Researcher: The target is a MoaD/ThiS family protein from the TACK group, possibly just one domain of it: MREPATTDEIYVKVKFTSYLRDLIGRSDAIMKMKDGASVNDLMEILWEKWPIIGKMDLHGEGPIIILLNGKPVGRSVKLNDGDEVELIPPATGG

The starting nanobody, numbered sequentially along its chain, is: EVQLVESGGGLVQAGGSLRLSCAASGFTLRINDAYWYRQAPGKEREWVAAIRRRRRPTYADSVKGRFTISRDNSKNTVYLQMNSLKPEDTAVYYCNVEVVDGYGVLDDYWGQGTQVTVSS

Predicted structure:
Amino acid sequence: MREPATTDEIYVKVKFTSYLRDLIGRSDAIMKMKDGASVNDLMEILWEKWPIIGKMDLHGEGPIIILLNGKPVGRSVKLNDGDEVELIPPATGG
Amino acid sequence: EVQLVESGGGLVQAGGSLRLSCAASGFTLRINDAYWYRQAPGKEREWVAAIRRRRRPTYADSVKGRFTISRDNSKNTVYLQMNSLKPEDTAVYYCNVEVVDGYGVLDDYWGQGTQVTVSS
């Protein structure tokens, strides 16, 4: 017997802002993740799917700002079902 | 990349049956939710049936009791069994699926449509 999927999985919306939309080729994505996943877990998946994000974020050490439901957060924060995560890329130089 | 191949349409007399199939293909592909829509000539596209993850199938009132949506996850295929067909069921039938890739990204795909014609 399989466990009910409602207790195992969460859905997170990722919004690509600014010039990320053009680089990725879409404005957002819905991500199906395991319950208990963190922002860092999400970022690692995004780096694998879209390597340009990984390069830009220096694989976790870089300047991409992460908003969770409109609020800046650290990467160890746990995600919940229905969360919205915005990626704000670094400003292009001056 | 997901491809949808629809089949099973054709010409049938009123009272007859047809089974539509919508096969999804692609690497690490899983159907999350699936829908059937139809569009009769000169009409807007209308929803017919849905099979959503962890929910009972749902149907438009015009087809309840006559149509059954189902899926076979081992074949990555969604079906619409259409019984007791009526001339007003004549339409192009489209499947619409949400799929999940190997990274957990959900995407929406549409088939190209299959014609169903019910003669009186």

Modeller: Every structure and binding outcome here comes from computation, not from measurement.

Researcher: What happens when the nanobody takes P57L and V99I?

Modeller: The pair is predicted to be beneficial and becomes the running best. Neither position 57 in CDR2 nor position 99 in CDR3 holds a steady contact with the target, before or after. The contacts don't explain the gain, and neither mutation can be credited alone.

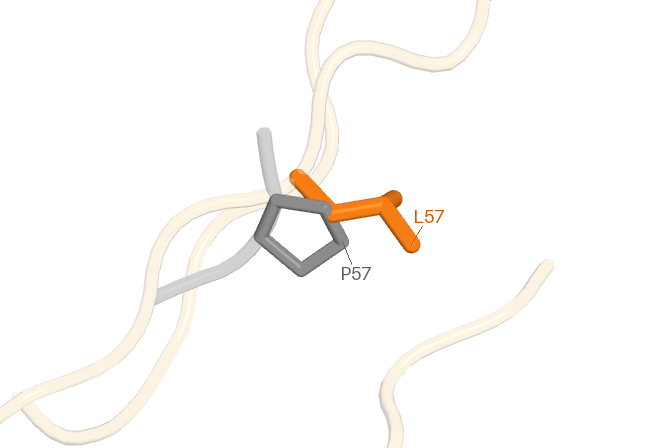
The P57L site has no target residue near enough to draw; close-ups show old side chains in gray, new ones in orange and target residues in blue. Only one of the repeated predictions is pictured each time, with dashes for its possible hydrogen bonds; some don't hold up in repeat predictions, and the text doesn't count them.

Researcher: How do R55G and L106V fare on that background?

Modeller: They are predicted to be neutral, so the running best stays. CDR2 position 55 is out of contact either way. In CDR3, Leu106 rests against the target's Tyr11 and Ile30, with a backbone hydrogen bond to Ile30. The smaller valine keeps all this and also meets the target's Lys32, while the binder's Glu98 gains a hydrogen bond to Tyr11.

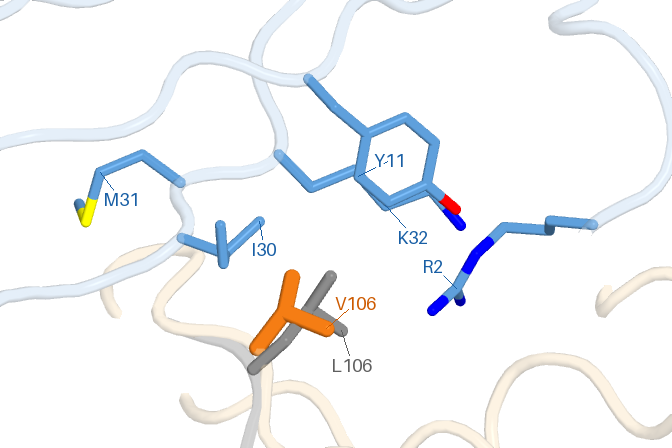
L106V is shown with target Arg2, Tyr11, Ile30, Met31 and Lys32.

Researcher: And R53S, in CDR2?

Modeller: The prediction is neutral again, and it isn't kept. Arg53 lies against the target's Glu3 and Tyr11 and forms salt bridges with Glu3 and Glu9; serine gives all that up. Exposed charge pairs compete with water, which may be why these seem dispensable.

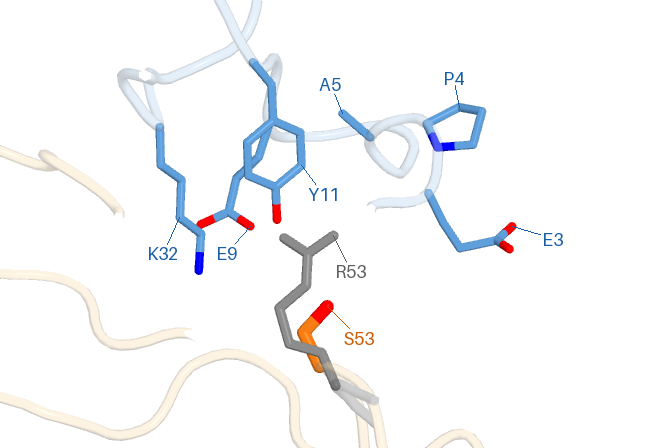
R53S is shown with target Glu3, Pro4, Ala5, Glu9, Tyr11 and Lys32.

Researcher: What does Y103N do in CDR3?

Modeller: It is predicted to be strongly deleterious and is dropped. Tyr103 lies against Ile45, Glu48 and Lys49 on the target's helix, whereas the asparagine mutant cannot be placed reliably on the target. A broad ring can cover isoleucine and the hydrocarbon stems of charged residues, a job probably beyond a short polar amide.

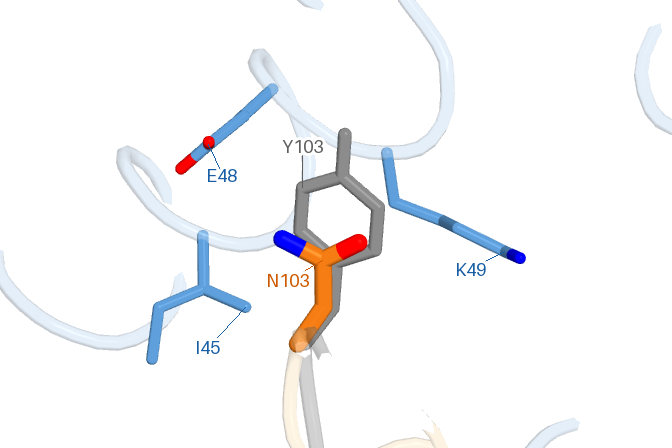
Y103N is shown with target Ile45, Glu48 and Lys49.

Researcher: What about R52K with L106I?

Modeller: This mutant is predicted to be neutral and is set aside. Arg52 in CDR2 only grazes the target's Met1 and Glu3, and lysine loses that. Ile106 preserves the packing on target Tyr11 and Ile30 and the backbone bond, and adds contact with Lys32. The site seems to accept several branched hydrophobic side chains.

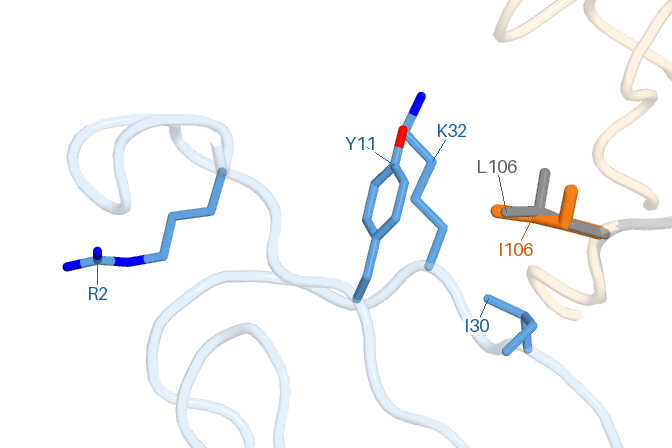
L106I is shown with target Arg2, Tyr11, Ile30 and Lys32.

Researcher: How does D101E turn out?

Modeller: It is computed to be highly unfavorable, so Asp101 stays. That CDR3 aspartate forms a salt bridge with the target's Lys49, and with glutamate no dependable binding arrangement emerges. The charge is the same and the side chain just one methylene longer, so I infer that reach or local loop shape matters here.

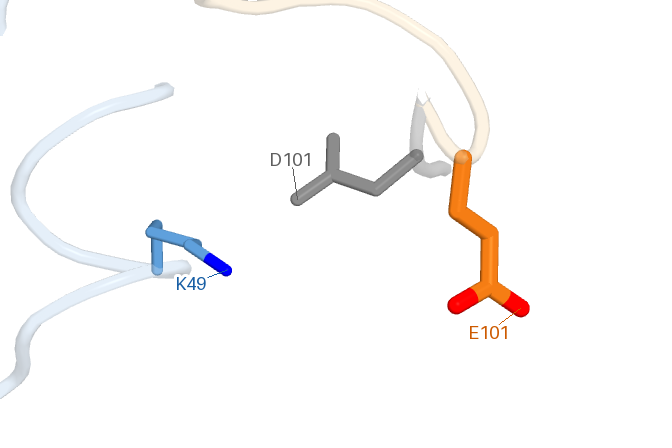
D101E is shown beside target Lys49, with the mutant laid onto the earlier design's pose.

Researcher: What comes of L106V together with D108Y?

Modeller: The combination is computed to be favorable and becomes the running best. Val106 again retains leucine's contacts and adds the target's Lys32. Further along CDR3, Asp108 has no steady partner, while tyrosine brushes target Tyr11 and Ile30. The binder shifts: its Glu98 now packs against and hydrogen-bonds to Tyr11 and forms a salt bridge with Lys32, while its Asn32 loses a hydrogen bond to that lysine. The new seating may explain the gain, but D108Y is not tested alone.

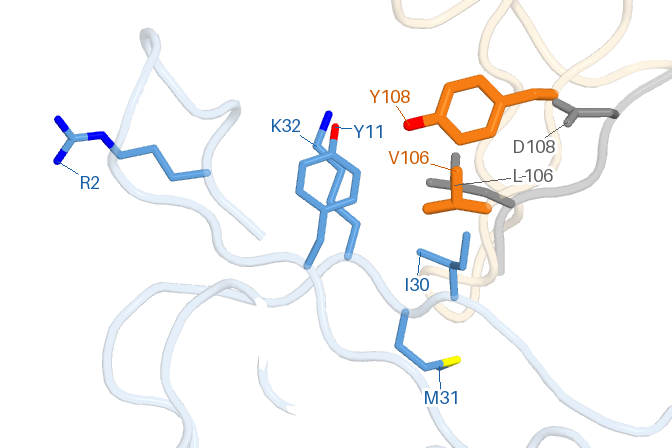
L106V and D108Y are shown with target Arg2, Tyr11, Ile30, Met31 and Lys32.

Researcher: Where do N32S and G104R lead?

Modeller: Together they are predicted to be severely deleterious, and both are discarded. The binder's Asn32 in CDR1 only skims the target's Lys32, while Gly104 in CDR3 bonds to it backbone to backbone. The mutant has no trustworthy pose. A bulky, positive arginine near target Lys32 and Lys49 could crowd or repel them, though N32S may share the blame.

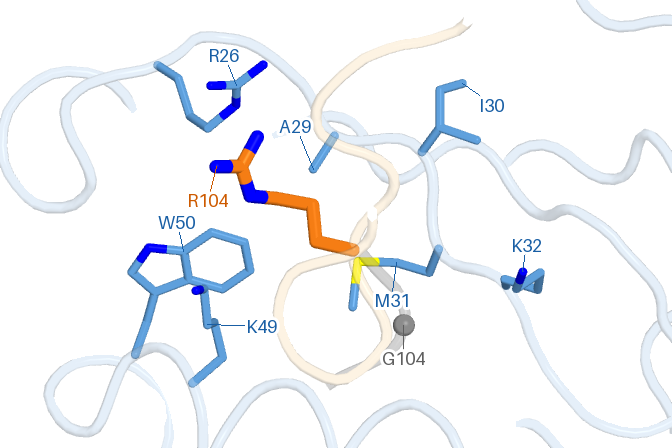
G104R is shown with target Arg26, Ala29, Ile30, Met31, Lys32, Lys49 and Trp50.

Researcher: What is the outcome of Y103K?

Modeller: It is computed to be unfavorable, so tyrosine remains. In the running best, Tyr103 covers the target's Glu48 and Lys49. Lysine still leans on Lys49 and forms a salt bridge with Glu48, and the binder's Tyr108 settles against target Ile30. Taken with Y103N, this suggests that the ring's broad surface is worth more than a polar group or a charge pair.

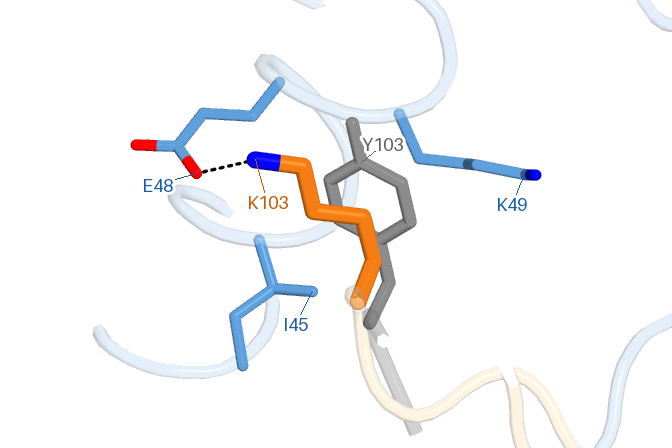
Y103K is shown with target Ile45, Glu48 and Lys49.

Researcher: And I31D, in CDR1?

Modeller: This mutation is predicted to be beneficial and joins the running best. Neither isoleucine nor aspartate has a lasting contact with the target, so the contacts offer no explanation. An effect on loop shape or overall charge is possible, but that is conjecture.

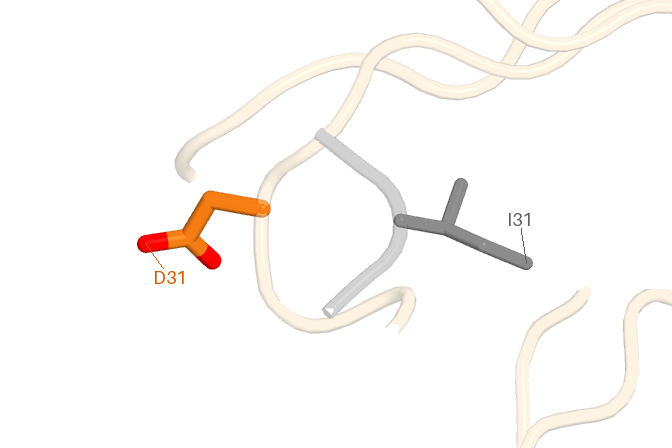
The I31D site is shown with the old binder laid onto the new pose and no target residue near enough to draw.

Researcher: How do G104S and V105I do in CDR3?

Modeller: They are predicted to be neutral and are not carried forward. Serine keeps glycine's backbone bond to the target's Lys32, so a small side chain fits. Val105 sits against target Met31 and Lys49, and the larger isoleucine also reaches Ala29 and Trp50. The binder's Tyr37 gains packing and a hydrogen bond with target Met1, but its Val100 loses touch with Lys32 and its Arg53 comes near that like charge. These changes may cancel out.

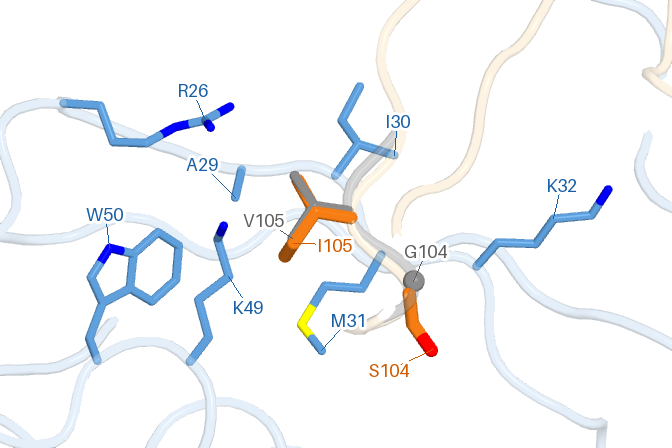
G104S and V105I are shown with target Arg26, Ala29, Ile30, Met31, Lys32, Lys49 and Trp50.

Researcher: What about D33N with R54Y?

Modeller: No real change is predicted, and the running best stands. Asp33 in CDR1 forms a salt bridge with the target's Lys32, whereas uncharged asparagine only brushes Lys32 and Tyr11. In CDR2, Arg54 has no steady partner and tyrosine just reaches target Pro4.

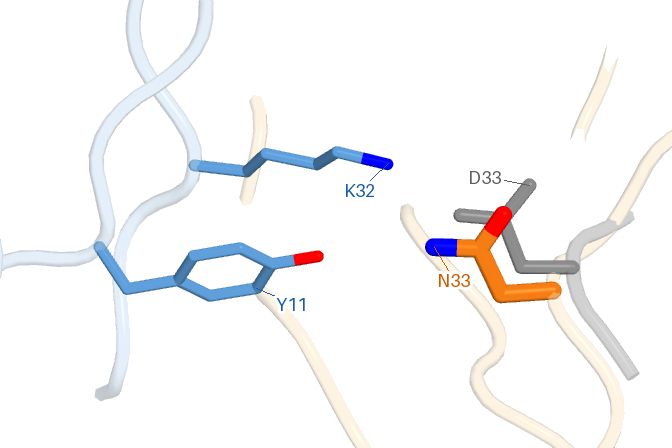
D33N is shown with target Tyr11 and Lys32.

Researcher: And if D33N comes with T28A instead?

Modeller: That pairing is also computed to be neutral and isn't adopted. CDR1 position 28 stays clear of the target, and Asn33 again gives up the salt bridge. In the framework, the binder's Tyr37 gains packing on target Met1 and a hydrogen bond to its backbone, while Trp47 leaves target Arg2.

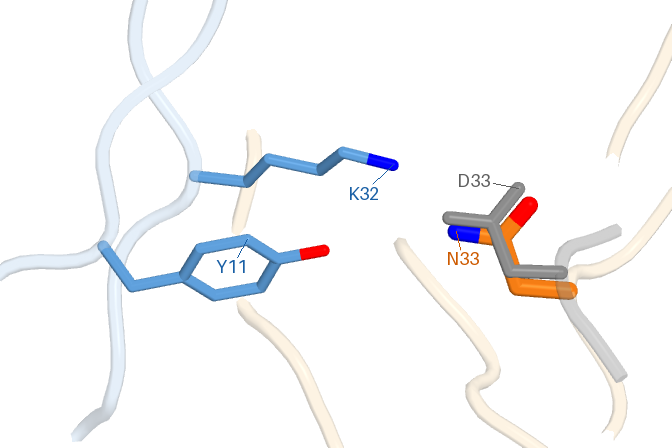
D33N, from the mutant with T28A, is shown with target Tyr11 and Lys32.

Researcher: What do T28A and R54Y do together?

Modeller: Their predicted effect is neutral, and neither is kept. Both positions lack steady target contacts before and after, so even the tyrosine's light touch on Pro4 does not recur.

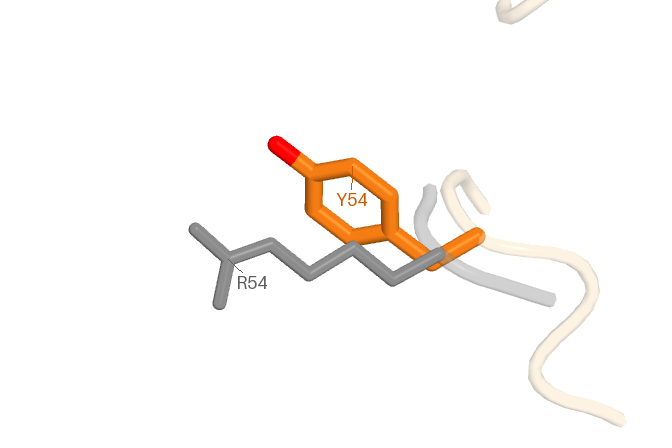
The R54Y site is shown with no target residue near enough to draw.

Researcher: How does R55G fare alone?

Modeller: It is predicted to be neutral, leaving the running best as it is. Neither arginine nor glycine engages the target, so this side chain appears to contribute little.

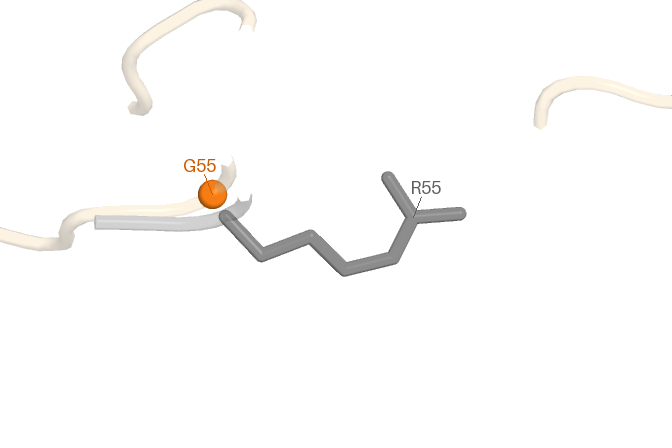
The R55G site is shown with no target residue near enough to draw.

Researcher: What follows from R30G with D33N?

Modeller: The mutant is computed to be neutral and is passed over. CDR1 position 30 has no steady contact in either form, and Asn33 trades the salt bridge for glancing contact with target Tyr11 and Lys32. The binder's Trp47 leaves target Arg2, while its Tyr37 meets Met1 and hydrogen-bonds to the backbone of Arg2. Contacts with the target's N-terminus seem interchangeable.

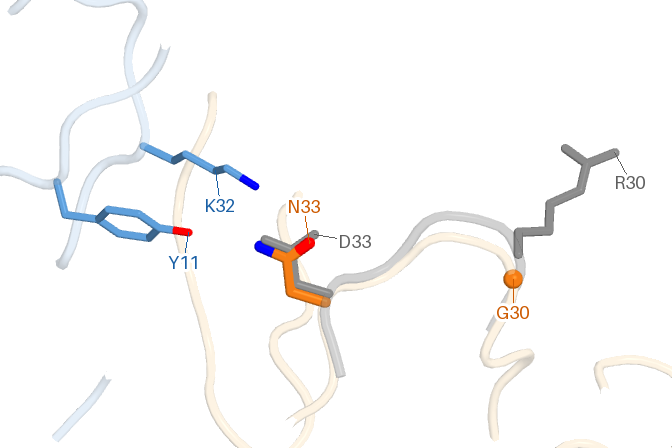
R30G and D33N are shown with target Tyr11 and Lys32.

Researcher: What does R53K do?

Modeller: A neutral result is predicted, so arginine stays. Arg53 now forms salt bridges with the target's Asp8 and Glu9. Lysine keeps the charge but only grazes Glu9, while the binder's Tyr108 gains packing on target Ile30. As with serine, losing these bridges appears to cost little.

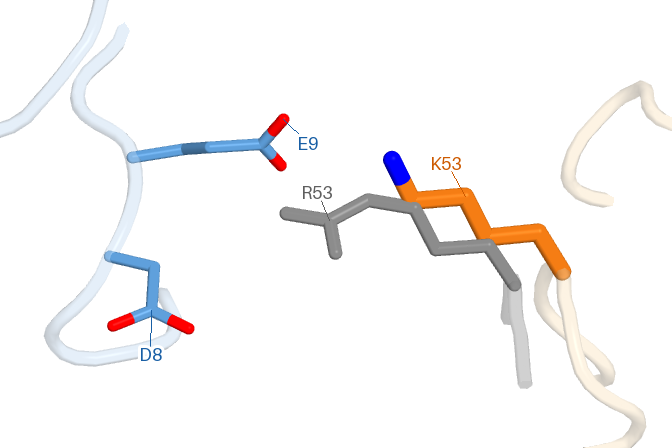
R53K is shown with target Asp8 and Glu9.

Researcher: And D33N with A34M?

Modeller: These CDR1 mutations are predicted to be neutral and are left out. Neither alanine nor methionine at 34 holds a target contact. Asn33 again only skims target Tyr11 and Lys32, and the binder's Tyr108 meets Ile30. Every mutant carrying D33N suggests its salt bridge is expendable, perhaps because the binder's Glu98 also pairs with Lys32.

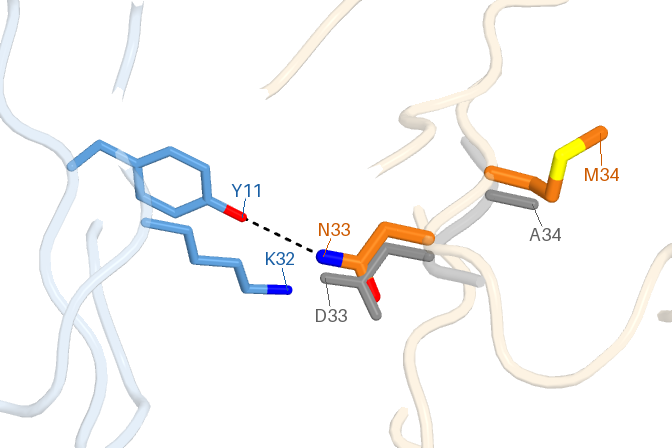
D33N and A34M are shown with target Tyr11 and Lys32.

Researcher: Which design is best overall?

Modeller: The one carrying I31D, P57L, V99I, L106V and D108Y. It is computed to be far more favorable than the start, with moderate confidence in the modelled interface. Its sequence is: EVQLVESGGGLVQAGGSLRLSCAASGFTLRDNDAYWYRQAPGKEREWVAAIRRRRRLTYADSVKGRFTISRDNSKNTVYLQMNSLKPEDTAVYYCNVEIVDGYGVVDYYWGQGTQVTVSS

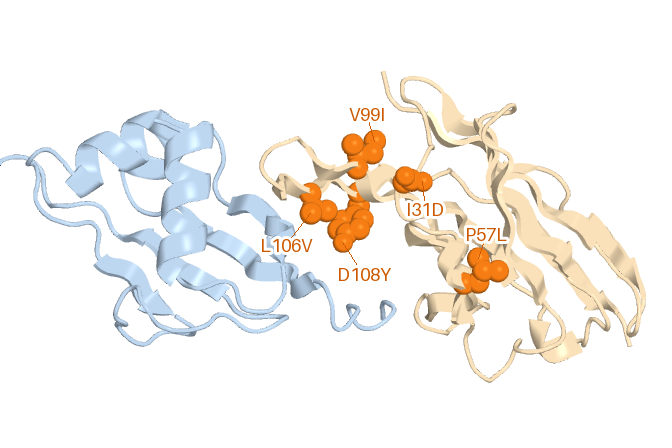
The final complex shows the target in pale blue, the binder in pale orange and side chains that differ from the start as orange spheres.

Researcher: What does this target want from a binder?

Modeller: The predictions favor a CDR3 that runs along the target's Ile30 to Lys32 strand and reaches the helix. At the helix, they favor a short acid, Asp101, paired with target Lys49, and an aromatic ring, Tyr103, over Glu48 and Lys49.

Along the strand, binder positions 104 and 106 make backbone hydrogen bonds with target Lys32 and Ile30. Position 104 suits a small residue, glycine or serine, while 105 and 106 suit branched hydrophobic ones against target Met31, Tyr11 and Ile30. The binder's Glu98 engages Tyr11 and Lys32, and its Val100 rests on that lysine. Tyr108, which ends up hydrogen-bonded to target Arg2, and Asp31, Leu57 and Ile99, which lie out of contact, belong to the favored design for less certain reasons.

The salt bridges from the binder's Asp33 and Arg53 look optional, and extra contacts alone do not ensure a predicted gain. The predictions argue against lengthening Asp101, against replacing Tyr103 with asparagine or lysine and, less certainly, against a bulky positive residue at 104.